# Antibody Fv design against an Actinomycetes thioesterase

Target, a thioesterase from Actinomycetes: MSETTQIKRARRQRPTLPTLAELDELGAVVTMPAPPEWEDLNGHVNVTHHYGFHFKILHKSFQNLGIDGDYINQHQLSTFTVEQHLSFNSEVLIGQEVSGHFRLLDRNSKLLHGICFMANRETGQIASVIEFIEAHVDLKTRRTAGWHPDLAEIVDGVLTKHRQLSWEAPLSGSMGLH

Starting Fv, numbered sequentially along each chain: VH: QVQLVQSGAEVKKPGASVKVSCKASGYTLDDSSMSWVRQAPGQGLEWMGVIFYGGYTKYAQKLQGRVTMTTDTSTSTAYMELRSLRSDDTAVYYCARQKSFSMAVWGQGTTVTVSS VL: DIQMTQSPSSLSASVGDRVTITCRASEDVYNFFSWYQQKPGKAPKLLIYAASKLETGVPSRFSGSGSGTDFTLTISSLQPEDFATYYCQQVYRPYTFGQGTKLEIK

The predicted pose of the binder on its target:
């Protein structure tokens, strides 16, 4: 099946969001109440703070993989966002508890494909979703670079666990690794 | 201030197991990785394995199948268990907190003597 | 397995001397490389990480250089407290130590 045909089929499907119970199979990377400073003029969490929360999920998840400030500073290796797709599915009110979840989808020698979820713990709904591609980059050359072998093994271990989940990730249909 | 305090010296017979503990203070174990290194009398340093935050482990090939590394985050304690002990397992066993794969903070060492 | 070969295995030097110790990796380890100091009866102490970065609290007379396969530890003016055994370590692929270099007072 050609790449063009595959993208077309995925874009025409409306992805099914996981239930909260399905998300909890991943565990939460962060859980917190929506704080007052996230409020927009309509009394809801502003879209920029949905994105900010997803950045918090990504940042903590990458730290858990071993890509933290020490790794970046000591080796001049980091990750750069290549592509993101953010979707908004339901609102969050100030004070409601939200949880962030991180699922790896694929990797190659230099790229990571994953998806993050912001879940409203009080309504049981998925508030927003980011699918992403991140590149491992040598900051000196500003070109992609191969993973440290231990990071690759950690990532592969997480991928193995995440591929065993019974539910399909709600893919955008516009991203993937070759 | 980070400090690692290990359990006391042990004398074991061949075929037994030993479990060495390493209690951390000044940080939580889920913030960093813990390596284990041993040193036989009069010999150099030998890396045994690592437990990464998130629980993933990697062991030196010669020890694969005989060693298990775990953590208990509620007590900030890492453990290394070596099974089927032999006389050439006699060594000082160190835990070390990793910082970007280098071993930045070391425990005081635990002497394990294996003799009949 | 990546083999780490230190040179020399031992040396004698006087206080004030400039000392160099070398380490060669059997494969490219980039800058995933460290130097340690160990005194008798004590745990090792990290001196240099990422091939050339000085660990906090380590005197500036210690320096590391190199990348890839060839690495050097230099002590610019030897002090009495520097007499110890020095180990190199690669931390790129299941970690290995060099055999050590014993630095003795002349």
């Amino acid at each position: 099946m050609s790449e063009t045909t595959q993208i077309k089929r995925a874009r025409r499907q409306r992805p099914t969001l996981p239930t909260l119970a399905e998300l909890d199979e991943l565990g939460a990377v962060v859980t917190m109440p929506a704080p007052p400073e996230w409020e927009d003029l309509n009394g809801h969490v502003n879209v920029t703070h949905h994105y900010g929360f997803h950045f918090k999920i990504l940042h903590k998840s990458f730290q858990n993989l071993g890509i933290d400030g020490d790794y970046i500073n000591q080796h001049q290796l980091s990750t750069f966002t290549v592509e993101q797709h953010l979707s908004f599915n339901s609102e969050v009110l100030i004070g409601q508890e939200v949880s962030g979840h991180f699922r790896l989808l694929d990797r190659n020698s230099k790229l990571l494909h994953g998806i993050c979820f912001m879940a409203n713990r009080e309504t049981g709904q998925i508030a927003s979703v980011i699918e992403f591609i991140e590149a491992h980059v040598d900051l000196k050359t500003r070109r992609t670079a191969g993973w440290h072998p231990d990071l690759a093994e950690i990532v592969d271990g997480v991928l193995t666990k995440h591929r065993q989940l019974s539910w399909e990730a709600p893919l955008s249909g516009s991203m993937g690794l070759h | 201030q980070v400090q690692l305090v290990q359990s006391g010296a042990e004398v074991k017979k061949p075929g037994a197991s030993v479990k060495v503990s390493c209690k951390a203070s000044g940080y939580t174990l889920d913030d960093s990785s813990m390596s284990w290194v041993r040193q036989a009398p009069g010999q150099g340093l030998e890396w045994m394995g690592v437990i990464f935050y998130g629980g993933y482990t990697k062991y030196a090939q010669k020890l694969q199948g005989r060693v298990t590394m775990t953590t208990d985050t509620s007590t900030s304690t890492a453990y290394m268990e070596l099974r089927s002990l032999r006389s050439d397992d006699t060594a000082v066993y160190y835990c070390a907190r990793q910082k970007s794969f280098s071993m930045a903070v070391w425990g005081q060492g635990t002497t394990v003597t294996v003799s009949s | 397995d990546i083999q780490m070969t230190q040179s020399p295995s031992s040396l004698s030097a006087s206080v004030g001397d400039r000392v160099t110790i070398t380490c060669r990796a059997s494969e490219d380890v980039y800058n995933f490389f460290s130097w340690y100091q160990q005194k008798p009866g004590k745990a090792p102490k990290l001196l240099i990480y990422a091939a050339s970065k000085l660990e906090t609290g380590v005197p500036s007379r210690f320096s590391g250089s190199g990348s890839g396969t060839d690495f050097t530890l230099t002590i610019s003016s030897l002090q009495p407290e520097d007499f110890a055994t020095y180990y190199c370590q690669q931390v790129y692929r299941p970690y290995t130590f060099g055999q050590g270099t014993k630095l003795e007072i002349k």

All structures here are computed, and each mutation is judged by comparing predicted interfaces rather than by measurement.

## 1. VL Y95K

The first template is the starting Fv, and VL Y95K replaces a CDR-L3 tyrosine with lysine. The template cannot be placed reliably on the target, so the tyrosine has no assignable contacts.

The variant ranks worse and is set aside. Its placement is just as uncertain, leaving no structural explanation for the cost of trading an aromatic ring for a flexible, positive side chain.

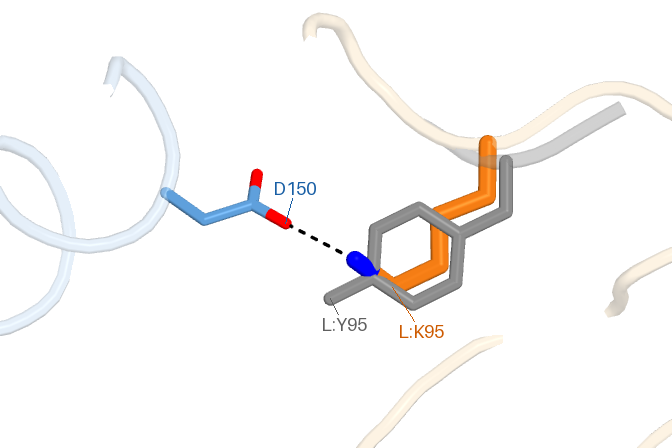
VL Y95K is shown with target D150, with the old side chain in gray, the new one in orange and target residues in blue. In every panel, a dashed line is a polar contact in that particular model; the text goes by what most predictions agree on, which may be fewer bonds.

## 2. VL Y49S

VL Y49S shortens a framework tyrosine just before CDR-L2. Its partners in the template are unknown.

The mutation is predicted to be deleterious. The complex remains ill defined, so any role for the missing ring, at the interface or within the Fv, is conjecture.

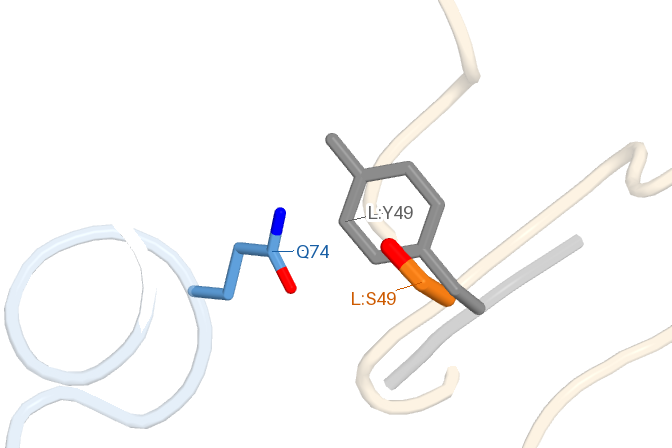
VL Y49S is shown with target Q74.

## 3. VH Y53F

In CDR-H2, VH Y53F removes the hydroxyl from a tyrosine whose contacts are likewise undetermined.

This variant ranks worse than the template and has no dependable binding mode. Since the ring is retained, the result hints that a polar tip is useful here.

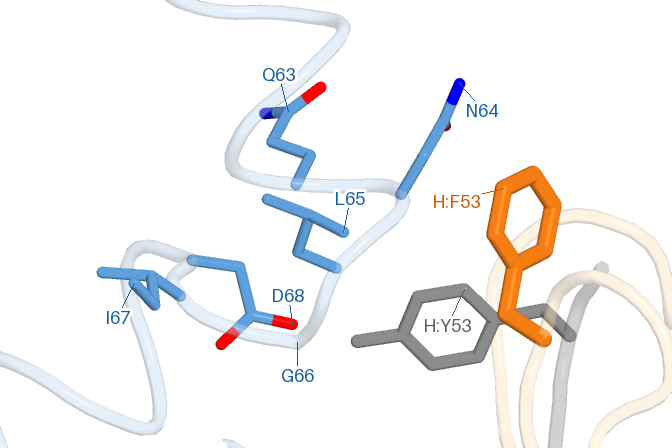
VH Y53F is shown with target Q63, N64, L65, G66, I67 and D68.

## 4. VH F101E

VH F101E puts an acid in place of a CDR-H3 phenylalanine, for which the template defines no partners.

The predicted effect is deleterious, and the starting Fv remains the template. The variant's orientation is also unresolved. Losing a large hydrophobic surface could be responsible, but no contacts are available to test that idea.

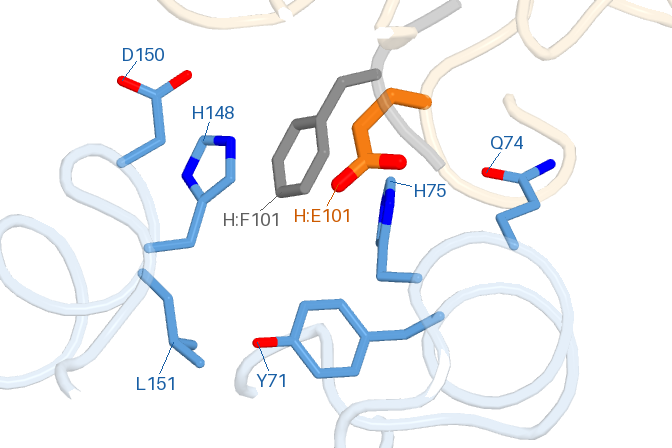
VH F101E is shown with target Y71, Q74, H75, H148, D150 and L151.

## 5. VL N31D

VL N31D converts a CDR-L1 asparagine to aspartate, adding negative charge with little change in shape. The asparagine has no established partner.

The variant ranks better and becomes the template. The Fv now has a well-defined position, with VL D31 lying against target H75 and hydrogen bonding to it. A carboxylate is a good acceptor for a histidine NH, and this pairing may help settle the Fv in one orientation.

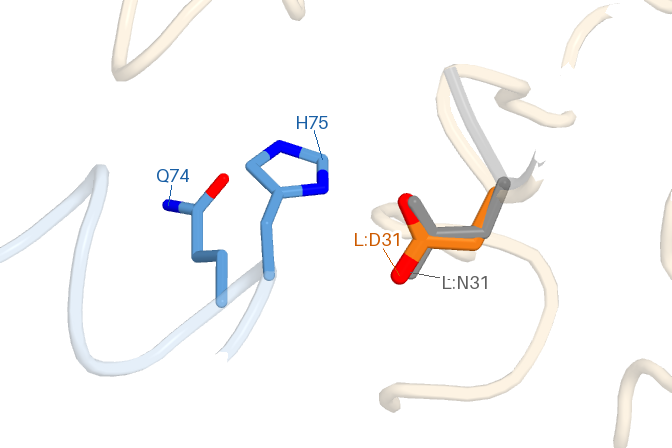
VL N31D is shown with target Q74 and H75.

## 6. VH Y53K

VH Y53K introduces lysine into CDR-H2. In the new template, the tyrosine rests against target N64 and forms a hydrogen bond with it.

The mutation is predicted to be beneficial and is carried forward. VH K53 forms a salt bridge with target D68, in a loop, and a hydrogen bond to the backbone of helical Q63. Elsewhere, VH S102 gains a hydrogen bond to target Q74, while VH F101 loses touch with target L151. Charge pairing probably explains the gain. Taken with round 3, the result suggests a preference for a hydrogen-bond donor here, which phenylalanine lacks and lysine supplies along with a charge.

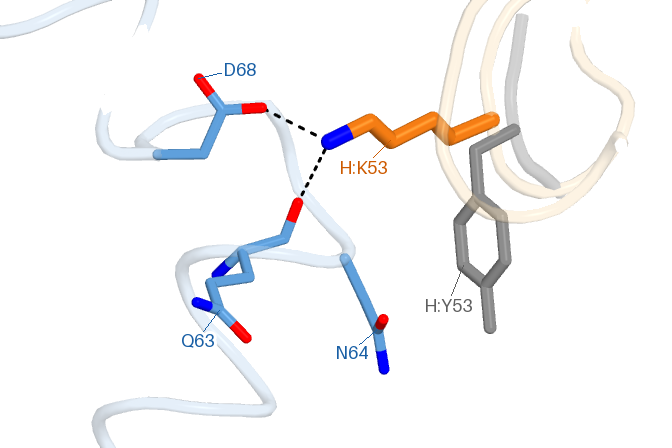
VH Y53K is shown with target Q63, N64 and D68.

## 7. VH Y56I

VH Y56I exchanges a CDR-H2 tyrosine, which lies against target I154, for a branched aliphatic residue.

The variant ranks worse. The isoleucine keeps the I154 contact and reaches target G157, and VH K53 now touches target N64. However, target Q74 loses its hydrogen bonds to VH S102 and the VH K99 backbone. The smaller side chain may seat the Fv differently on this helix, so extra contacts need not mean a better fit.

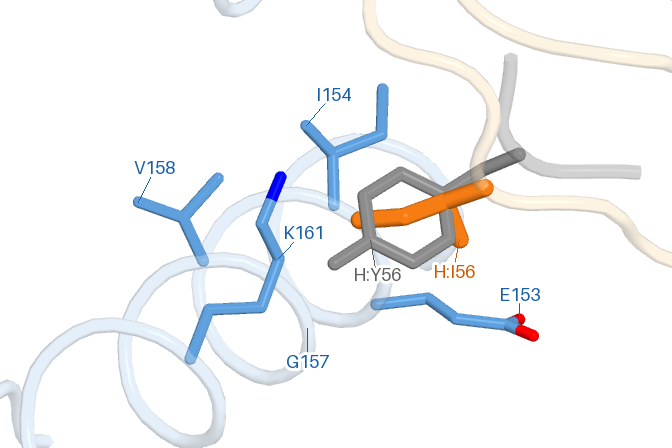
VH Y56I is shown with target E153, I154, G157, V158 and K161.

## 8. VH S100R

VH S100R replaces a small CDR-H3 serine, in contact with target D70, with a long, positive arginine.

The predicted effect is strongly deleterious, and the Fv no longer has a reliable placement. Although arginine could in principle pair with D70, there may be too little room for it between the loop and the target helix.

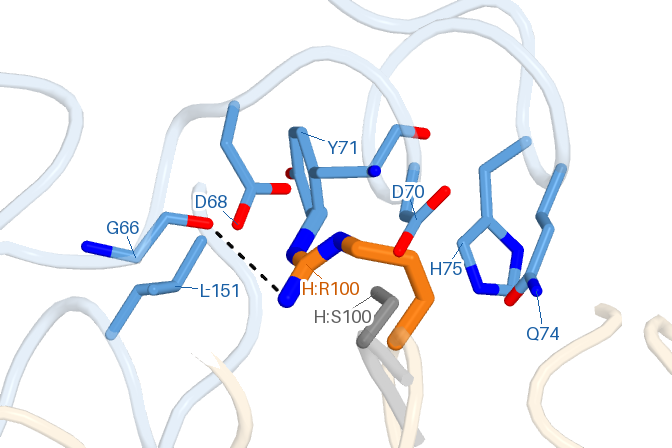
VH S100R is shown with target G66, D68, D70, Y71, Q74, H75 and L151.

## 9. VH S102E and VL Y92T

This round combines VH S102E in CDR-H3 with VL Y92T in CDR-L3. The serine hydrogen bonds to target Q74. The tyrosine lies against target H148 and P149 and makes a backbone hydrogen bond to H148.

The double mutant ranks far worse. VH E102 bonds to target H75 instead of Q74, while VL T92 only grazes target H148, P149 and D150 and lacks the backbone bond. Loss of the aromatic contact is a plausible cause, but the glutamate's share cannot be separated from it.

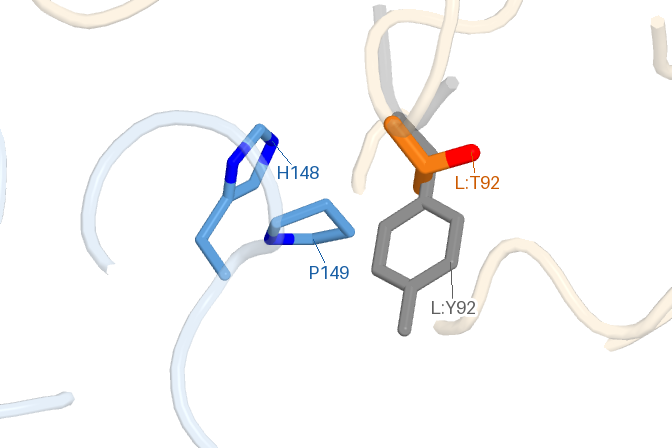
VL Y92T is shown with target H148 and P149.

## 10. VL Y92F

VL Y92F removes only the hydroxyl from the tyrosine that meets target H148 and P149.

The mutation is predicted to be deleterious. VL F92 preserves both contacts and the backbone hydrogen bond to H148. Farther away, VH K53 comes against target N64 and VH S102 loses its bond to target Q74. The local contacts do not explain the outcome, although it suggests that an aromatic ring alone cannot stand in for tyrosine.

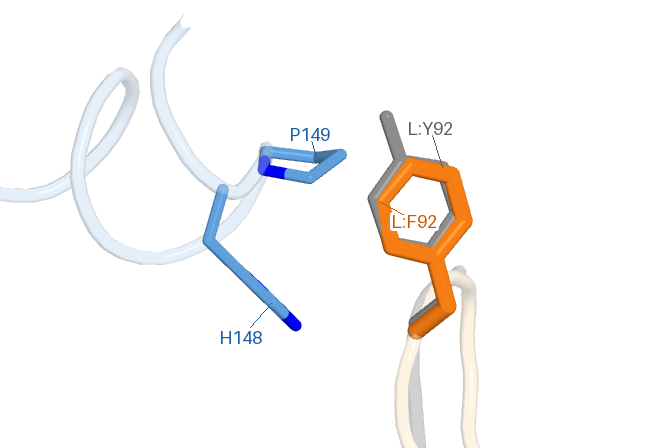
VL Y92F is shown with target H148 and P149.

## 11. VL F32W and VL Y49F

VL F32W enlarges a CDR-L1 ring that touches target H75 and H148. It is paired with VL Y49F, at the framework tyrosine that lies against target Q74.

Together they rank worse than the template. VL W32 keeps the earlier partners and adds target Y71 and L77, and VL F49 stays against Q74. Yet Q74 loses its hydrogen bonds to VH S102 and the VH K99 backbone, and VL Y92 no longer rests against target H148. The bulkier indole may displace its neighbours, though the missing hydroxyl could also contribute.

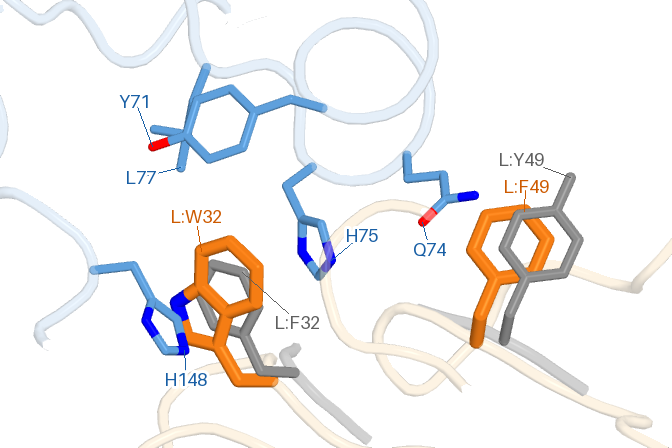
VL F32W and VL Y49F are shown with target Y71, Q74, H75, L77 and H148.

## 12. VL V91T

VL V91T swaps a methyl group for a hydroxyl in CDR-L3. The valine engages the target through a backbone hydrogen bond to H148.

The variant ranks better and is adopted as the template. VL T91 keeps that bond and adds no target contact, while the bonds from VH S102 and the VH K99 backbone to target Q74 disappear. The contacts therefore do not account for the gain, which might arise within the loop. The result also cautions against blaming earlier setbacks on those Q74 bonds alone.

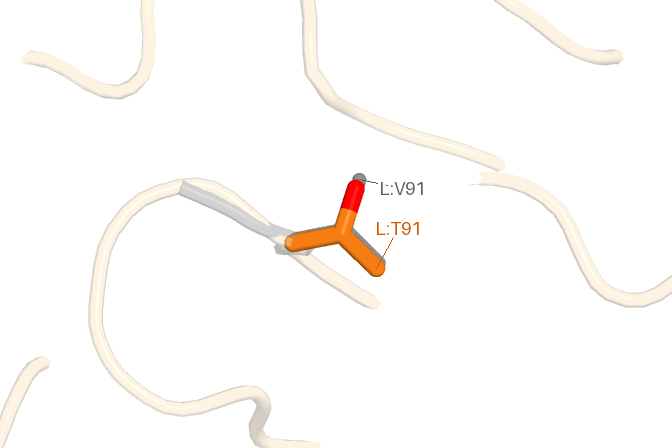
VL V91T is shown with no target residue close enough to be drawn.

## 13. VH F101K and VL Y92H

VH F101K and VL Y92H alter both third CDRs. The phenylalanine touches target Y71, H148 and D150. The tyrosine lies against target H148 and P149, with its backbone bonded to H148.

The pair is predicted to be strongly deleterious, and the complex loses its defined arrangement. Neither mutation is tested alone. Still, every earlier replacement at either position also ranks worse, suggesting that the region around target H148 favors the original aromatic residues.

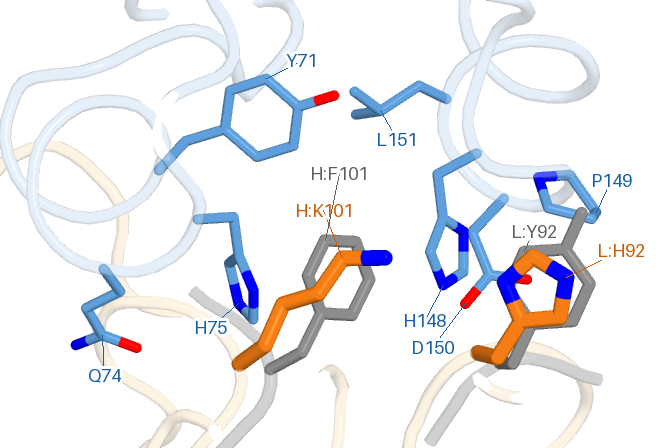
VH F101K and VL Y92H, laid onto the template's pose, are shown with target Y71, Q74, H75, H148, P149, D150 and L151.

## 14. VH G54I and VL P94Y

VH G54I adds a side chain to a CDR-H2 glycine that only brushes target N64. Alongside it, VL P94Y replaces a CDR-L3 proline with no consistent target contact.

The combination ranks better, and both mutations enter the template. VH I54 sits against target N64 and I154, whereas VL Y94 still has no regular partner on the target. VL Y95 gains contact with target D150 as VH F101 loses it, and the VH K99 backbone bond to target Q74 returns. The isoleucine may fill a gap between two helices, and the tyrosine may reshape CDR-L3, but neither can be credited individually.

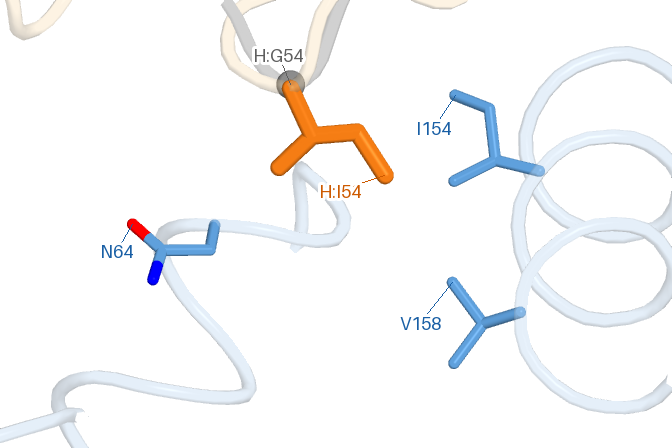
VH G54I is shown with target N64, I154 and V158.

## 15. VH F52L

VH F52L puts leucine in place of a CDR-H2 phenylalanine that rests on target D150 and I154.

The predicted effect is deleterious. VH L52 retains both partners, but VH F101 loses the contact with target L151 that it makes in the current template. The flat ring may cover this helix better and help support the nearby CDR-H3.

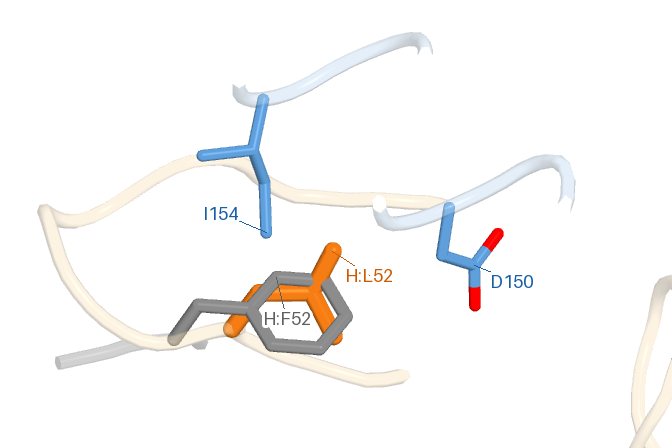
VH F52L is shown with target D150 and I154.

## 16. VH K99R and VH S100I

VH K99R and VH S100I enlarge adjacent CDR-H3 residues. The lysine touches target D70 and makes a backbone hydrogen bond to Q74, while the serine touches target D70 and Y71.

This variant ranks far worse and is discarded. VH R99 stays against D70 but loses the backbone bond, and VH I100 adds target G66 to the serine's partners. VH F101 separates from target L151, and VL K53 trades its hydrogen bonds to the target N73 and Q74 backbone for simple contact with Q74. Crowding at VH position 100 would agree with round 8, although the arginine may share responsibility.

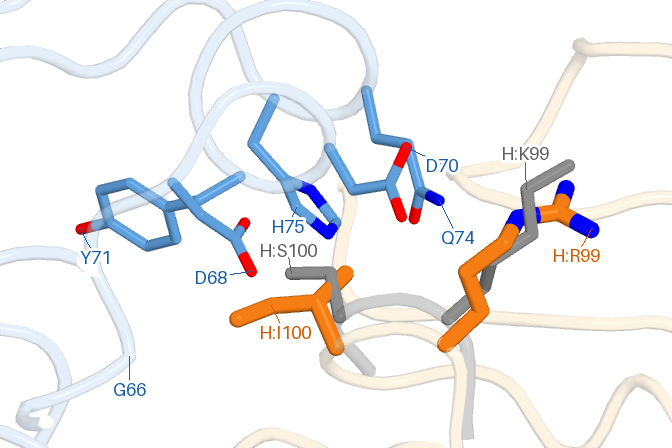
VH K99R and VH S100I are shown with target G66, D68, D70, Y71, Q74 and H75.

## The best design and what the target favors

The best design is the template from round 14, carrying VH Y53K and G54I and VL N31D, V91T and P94Y. It ranks far better than the starting Fv, and its interface is predicted with confidence.

Final Fv: VH: QVQLVQSGAEVKKPGASVKVSCKASGYTLDDSSMSWVRQAPGQGLEWMGVIFKIGYTKYAQKLQGRVTMTTDTSTSTAYMELRSLRSDDTAVYYCARQKSFSMAVWGQGTTVTVSS VL: DIQMTQSPSSLSASVGDRVTITCRASEDVYDFFSWYQQKPGKAPKLLIYAASKLETGVPSRFSGSGSGTDFTLTISSLQPEDFATYYCQQTYRYYTFGQGTKLEIK

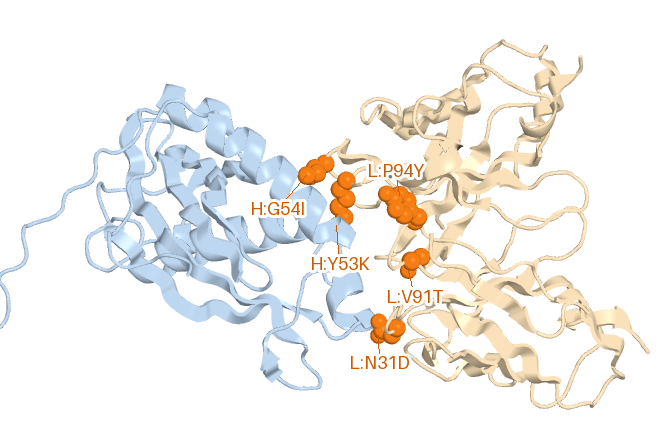
The whole final complex is shown with the target in pale blue, the Fv in pale orange and the side chains that differ from the start as orange spheres.

The predictions favor complementary charges at specific sites. VH K53 pairs with target D68, and the untested VH K58 forms salt bridges with target D150 and E153. Target H75 suits the small acidic acceptor VL D31.

They also favor keeping the original aromatic side chains. VH F52 and Y56, joined by the aliphatic I54, cover target I154, and VH Y56 also hydrogen bonds to target E153. VH F101, VL F32 and VL Y92 gather around target H148, which bonds to the backbone of VL T91 and Y92. VL Y95 hydrogen bonds to target D150, and VL Y49 lies against target Q74.

Near target D70 and Y71, the predictions favor a small residue at VH position 100. They argue against adding bulk there, placing a charge at VH position 101, or replacing the interface rings, even with close relatives that preserve the same contacts.